The target is a transcriptional regulator of the HxlR family, from Campylobacterales.

Target sequence: MIKFNNKEYSSSSEIFFDIFNDRLKLMIIWYLKNSTLRFKELFEYLQPITKKTLTIKLKELEQLNLIHRKAFADVPPKVEYSLTEYGNNLKPVIDEILIWSQTYAKTFGETISEDLK

Starting nanobody, numbered sequentially along the chain: QVQLVESGGGLVQAGGSLRLSCAASRSVSNIIVMGWYRQAPGKQRELVADIISEGITFYADSVKGRFTIARDNAKNTAYLQMNSLKPEDTAVYYCNAEGDSKEVPNLWGQGTQVTVSS

All structures and binding outcomes here are computed predictions, not measurements.

## Design 1: V33→I/F58→L

Introducing V33→I/F58→L is predicted to lower binding sharply relative to the parent, the best design so far and here the starting nanobody. In the parent, V33 in CDR1 rests against target K52, and F58 in CDR2 lies against target F39, K40, F43 and K51. The variant has no reliable pose, and either edit could be responsible.

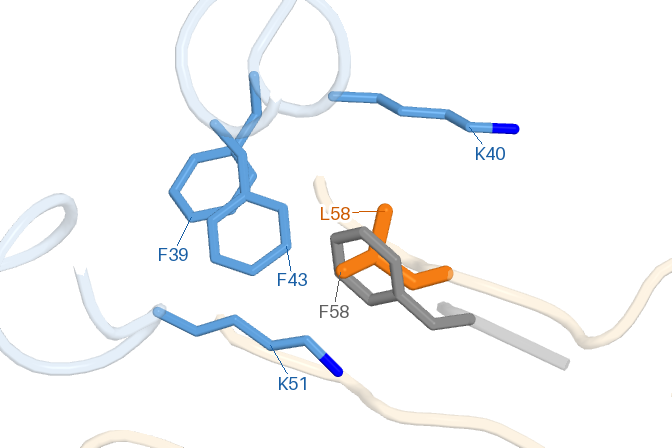
F58→L beside target F39, K40, F43 and K51, with the old side chain gray, the new one orange and target residues blue. Here and below, any dashes link polar atoms that lie close in one sampled model; only those that persist from model to model count as bonds in the text.

## Design 2: D50→N/D100→G

D50→N/D100→G may render the binder far less potent than the parent. D50 in CDR2 forms a salt bridge with target K51, while D100 in CDR3 only grazes target I56. The model cannot place the variant with confidence. Losing the charge at 50 is a plausible cause, but the glycine could also loosen CDR3.

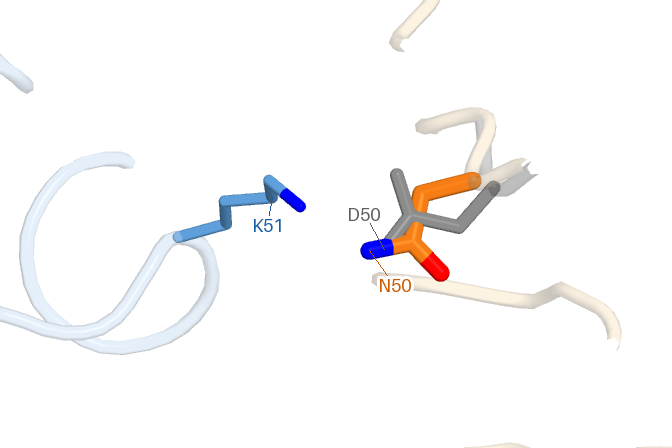
D50→N with target K51, laid onto the parent's pose.

## Design 3: V33→I

V33→I alone is expected to lower affinity greatly. Isoleucine adds just one carbon where valine meets target K52, yet no dependable pose emerges. I infer that there is little spare room here. This edit could account for the loss in design 1, though that does not clear F58→L.

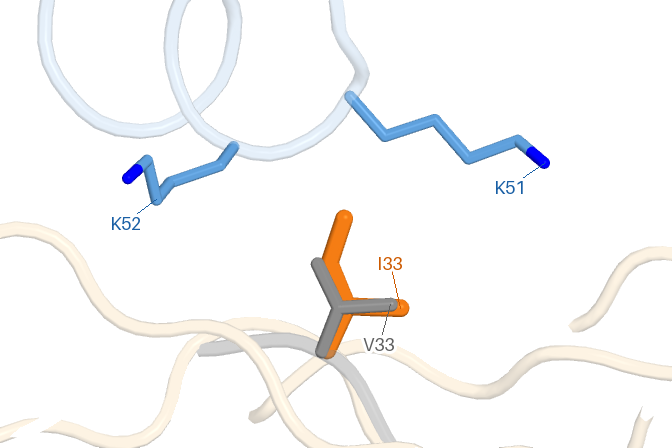
V33→I with target K51 and K52, laid onto the parent's pose.

## Design 4: E54→D

The E54→D variant is predicted to bind more tightly than the parent. In CDR2, E54 both lies against target R69 and forms a salt bridge with it; aspartate keeps the bridge with one methylene fewer. The shorter side chain may give up less freedom on pairing, although the contacts alone do not explain the gain. This design becomes the parent.

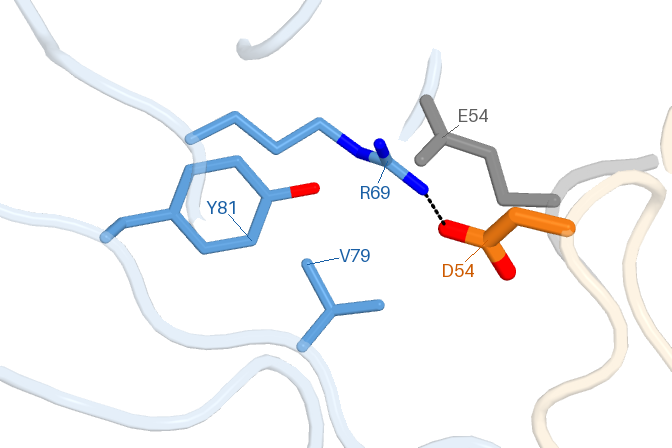
E54→D with target R69, V79 and Y81.

## Design 5: F58→T/D100→S

In this model, F58→T/D100→S appears to leave the binder much worse at binding. Threonine is too small to replace the ring that spans target F39, K40, F43 and K51, and serine shortens D100, which in this parent rests on target I56. With two edits and no trustworthy pose, I can only suspect the missing ring.

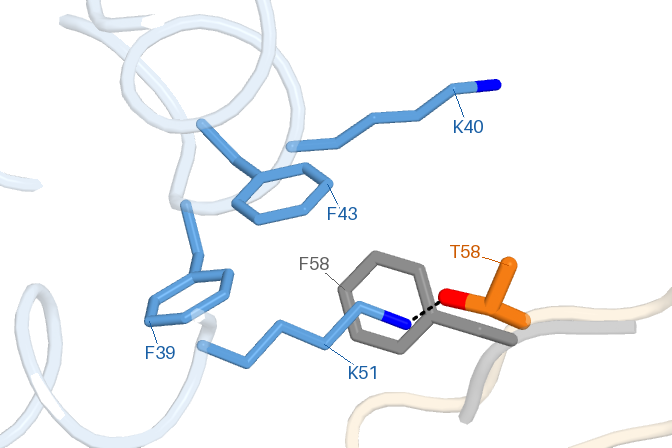
F58→T with target F39, K40, F43 and K51.

## Design 6: G55→E

Against the parent, G55→E ranks far lower for predicted binding. The CDR2 glycine only brushes target P77, whereas glutamate makes a salt bridge with target R69. Binder I52 also gains contact with target T55, but binder I56 loses target K40. The new bridge may compete with D54 for the same arginine, or the loop may need glycine's backbone freedom.

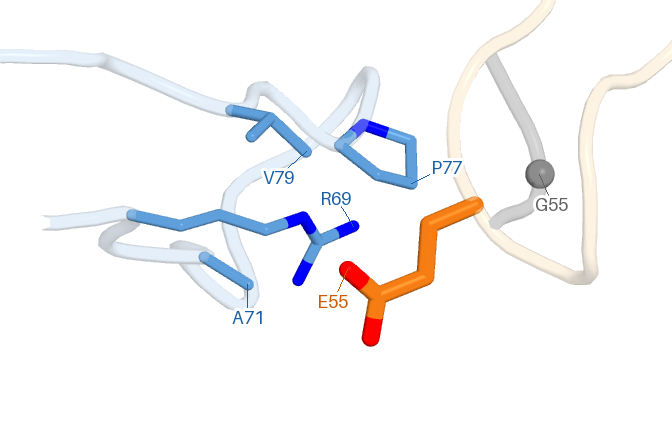
G55→E with target R69, A71, P77 and V79.

## Design 7: I32→S/I56→V

Introducing I32→S/I56→V is predicted to weaken binding severely. Binder I32 in CDR1 covers target K52, T55 and I56, while binder I56 in CDR2 covers target F39, K40 and V79. Both edits remove nonpolar surface, and the variant finds no convincing pose. Poorer packing is a reasonable guess, but I cannot divide the loss between the sites.

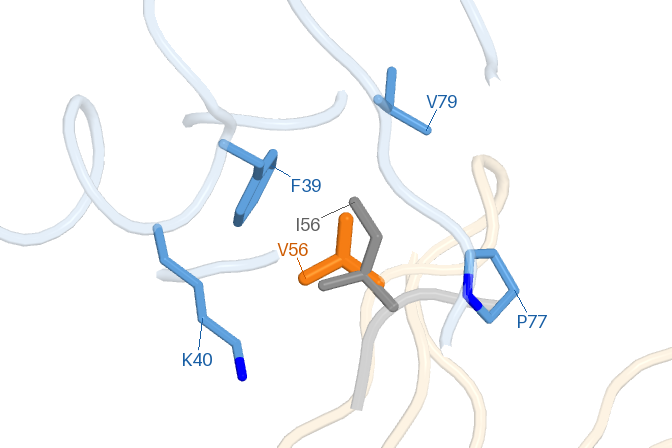
Binder I56→V with target F39, K40, P77 and V79.

## Design 8: F58→Q/D100→F

F58→Q/D100→F may leave the binder far less potent in the model. Glutamine puts a polar amide where the ring meets target F39 and F43, and phenylalanine adds bulk beside target I56. The pose is too uncertain to show whether the new ring finds any use; it evidently does not rescue the pair.

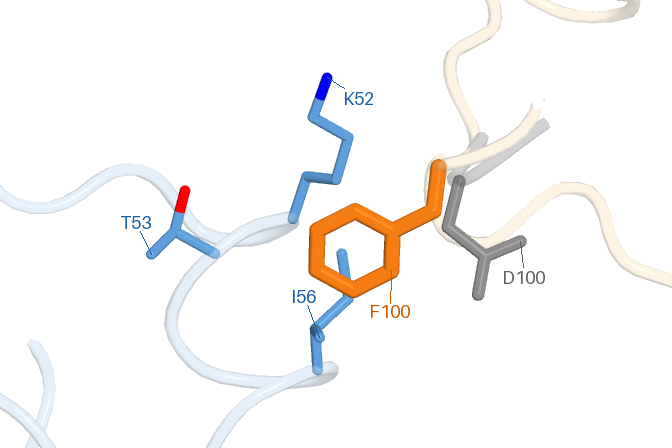
D100→F with target K52, T53 and I56, laid onto the parent's pose.

## Design 9: P105→L

P105→L is expected to lower affinity. The CDR3 proline makes only glancing contact with target K52, whereas in the variant both L105 and binder G99 hydrogen-bond to that lysine through backbone atoms. The extra bonds do not explain a loss. Perhaps proline's rigidity is worth more to the loop than they are.

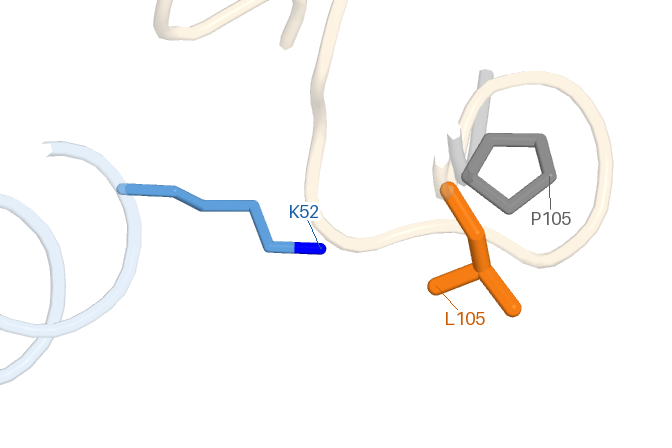
P105→L with target K52.

## Design 10: I52→L

The I52→L variant is modelled as binding less tightly than the parent. Both side chains sit in CDR2 against target F39 and K51, so the contacts offer no explanation. Isoleucine branches closer to the backbone, which may suit the local shape better.

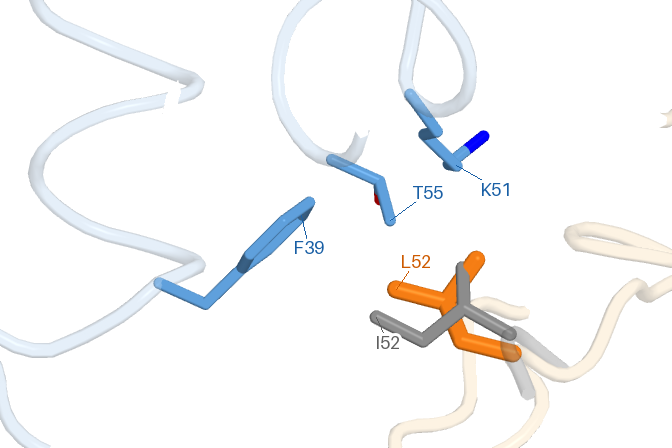
I52→L with target F39, K51 and T55.

## Design 11: D50→E

In this model, D50→E appears to leave the binder worse at binding. Glutamate preserves both the packing and the salt bridge with target K51, but binder I52 loses its contact with that lysine. The longer acid may hold K51 in a less favorable position, which would make reach important here as well as charge.

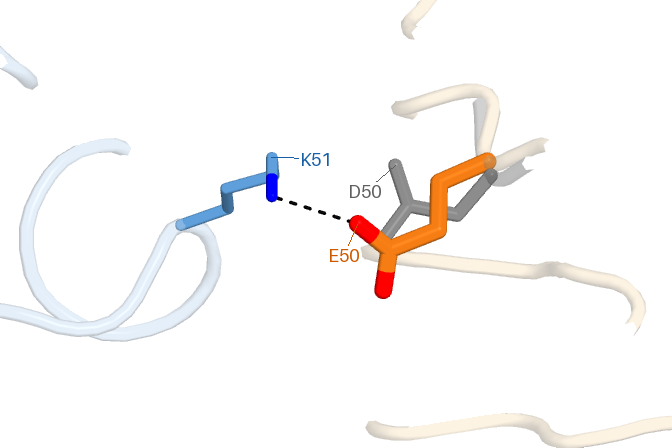
D50→E with target K51.

## Design 12: D54→E/G55→R

Compared with the parent, D54→E/G55→R ranks far lower for predicted binding, and its pose is unresolved. The first edit undoes design 4, and the second replaces the glycine near target P77 with a positive charge close to target R69. Since E54 supports a pose in the starting nanobody, I suspect the arginine. Large losses with both charges at 55 would fit a need for glycine.

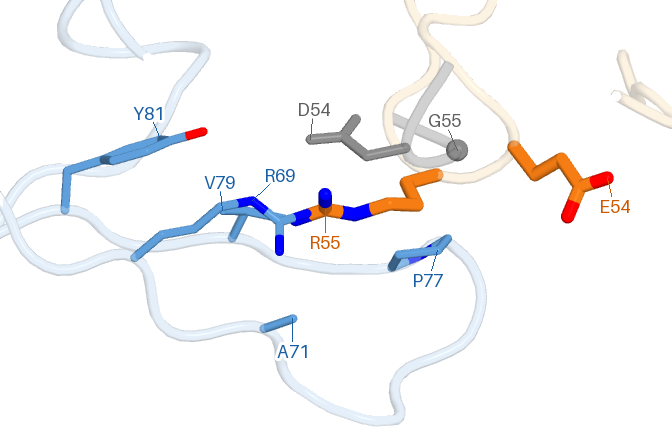
D54→E/G55→R with target R69, A71, P77, V79 and Y81, laid onto the parent's pose.

## Design 13: T57→V/F58→L

Introducing T57→V/F58→L is predicted to cut binding steeply. T57 in CDR2 makes a backbone hydrogen bond to target K40, which valine could in principle keep, while leucine removes the neighboring ring from target F39 and F43. No credible pose results, and the two effects cannot be separated here.

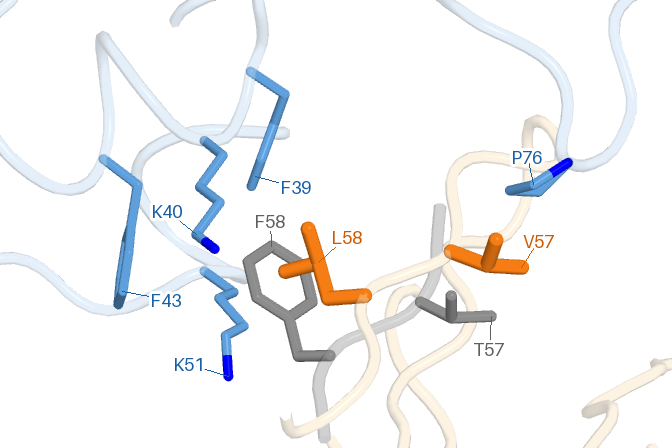
T57→V/F58→L with target F39, K40, F43, K51 and P76.

## Design 14: F58→L

F58→L by itself may render the binder far less potent than the parent, again with no reliable pose in the model. Leucine is still hydrophobic, so the patch formed by target F39, K40, F43 and K51 probably needs the breadth and flat face of a ring. This edit is enough to explain design 13, leaving T57→V unjudged.

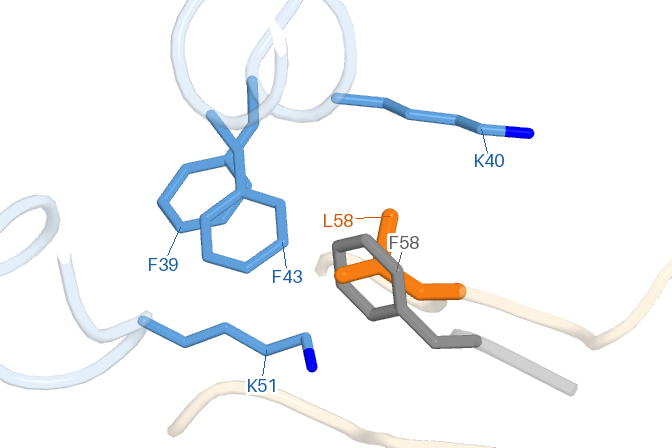
F58→L with target F39, K40, F43 and K51.

## Design 15: S53→D/T57→A

S53→D/T57→A is expected to raise affinity. In CDR2, S53 hardly reaches target K59, whereas aspartate forms a salt bridge with it. Alanine at 57 keeps the hydrogen bond to target K40, as a backbone interaction allows. The new bridge is an attractive explanation, but neither edit is tested alone. Both carry forward with D54 as the new parent.

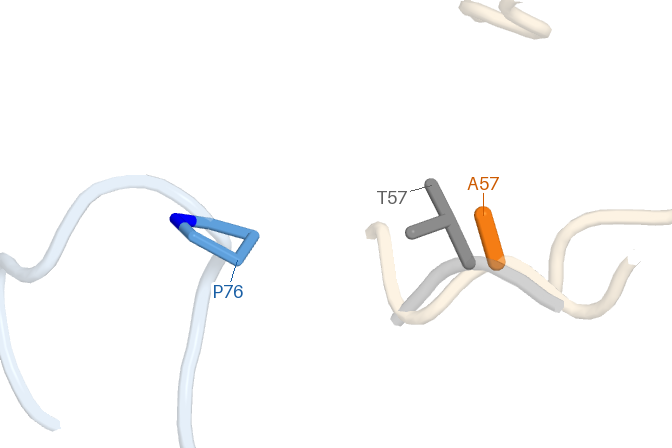
T57→A with target P76.

## Design 16: V28→N/F58→R

The V28→N/F58→R variant is predicted to bind far less tightly than the parent and has no settled pose. V28 in CDR1 makes no consistent target contact, whereas arginine at 58 removes the ring and brings a positive charge close to target K40 and K51. Given design 14, position 58 is the likelier cause.

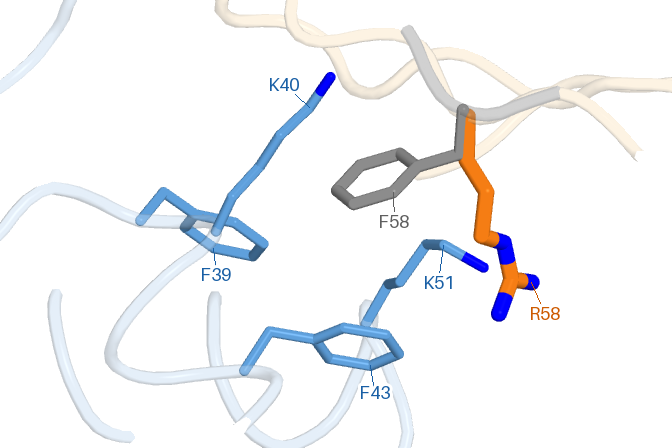
F58→R with target F39, K40, F43 and K51, laid onto the parent's pose.

## What the target wants

The best design overall is design 15, which carries S53→D/E54→D/T57→A. It ranks far above the starting nanobody for predicted binding, with a moderately confident interface.

Final sequence: QVQLVESGGGLVQAGGSLRLSCAASRSVSNIIVMGWYRQAPGKQRELVADIIDDGIAFYADSVKGRFTIARDNAKNTAYLQMNSLKPEDTAVYYCNAEGDSKEVPNLWGQGTQVTVSS

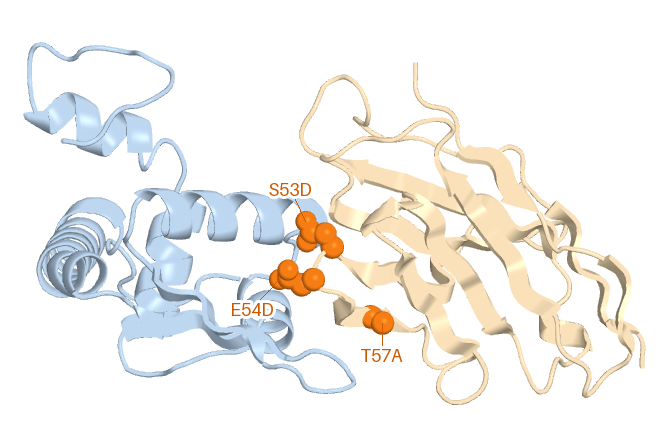
The final complex, with the target pale blue, the binder pale orange and the side chains changed from the start as orange spheres.

The predictions favor a binder whose CDR2 combines short acids with closely fitted hydrophobic residues. Binder D50, D53 and D54 pair with target K51, K59 and R69, respectively. Aspartate does better than glutamate at both 50 and 54, while the benefit of D53 is seen only together with A57.

The hydrophobic anchor is binder F58, against target F39, F43 and the lysines K40 and K51; every design replacing it fares far worse. Binder I52 and I56 also cover target F39, and isoleucine is preferred to leucine at 52. In CDR1, binder V33 lies against target K51 and K52, and binder I32 against target K52, T55 and I56. Binder D100 also touches target I56, though positions 32, 56 and 100 are never edited alone. Position 57 bonds to target K40 through its backbone, so alanine can serve.

The predictions argue against losing the ring at 58, enlarging V33, putting a charged side chain in place of G55 or exchanging P105 for leucine. Even conservative swaps can be costly on this surface, and an added salt bridge or hydrogen bond does not guarantee better predicted binding.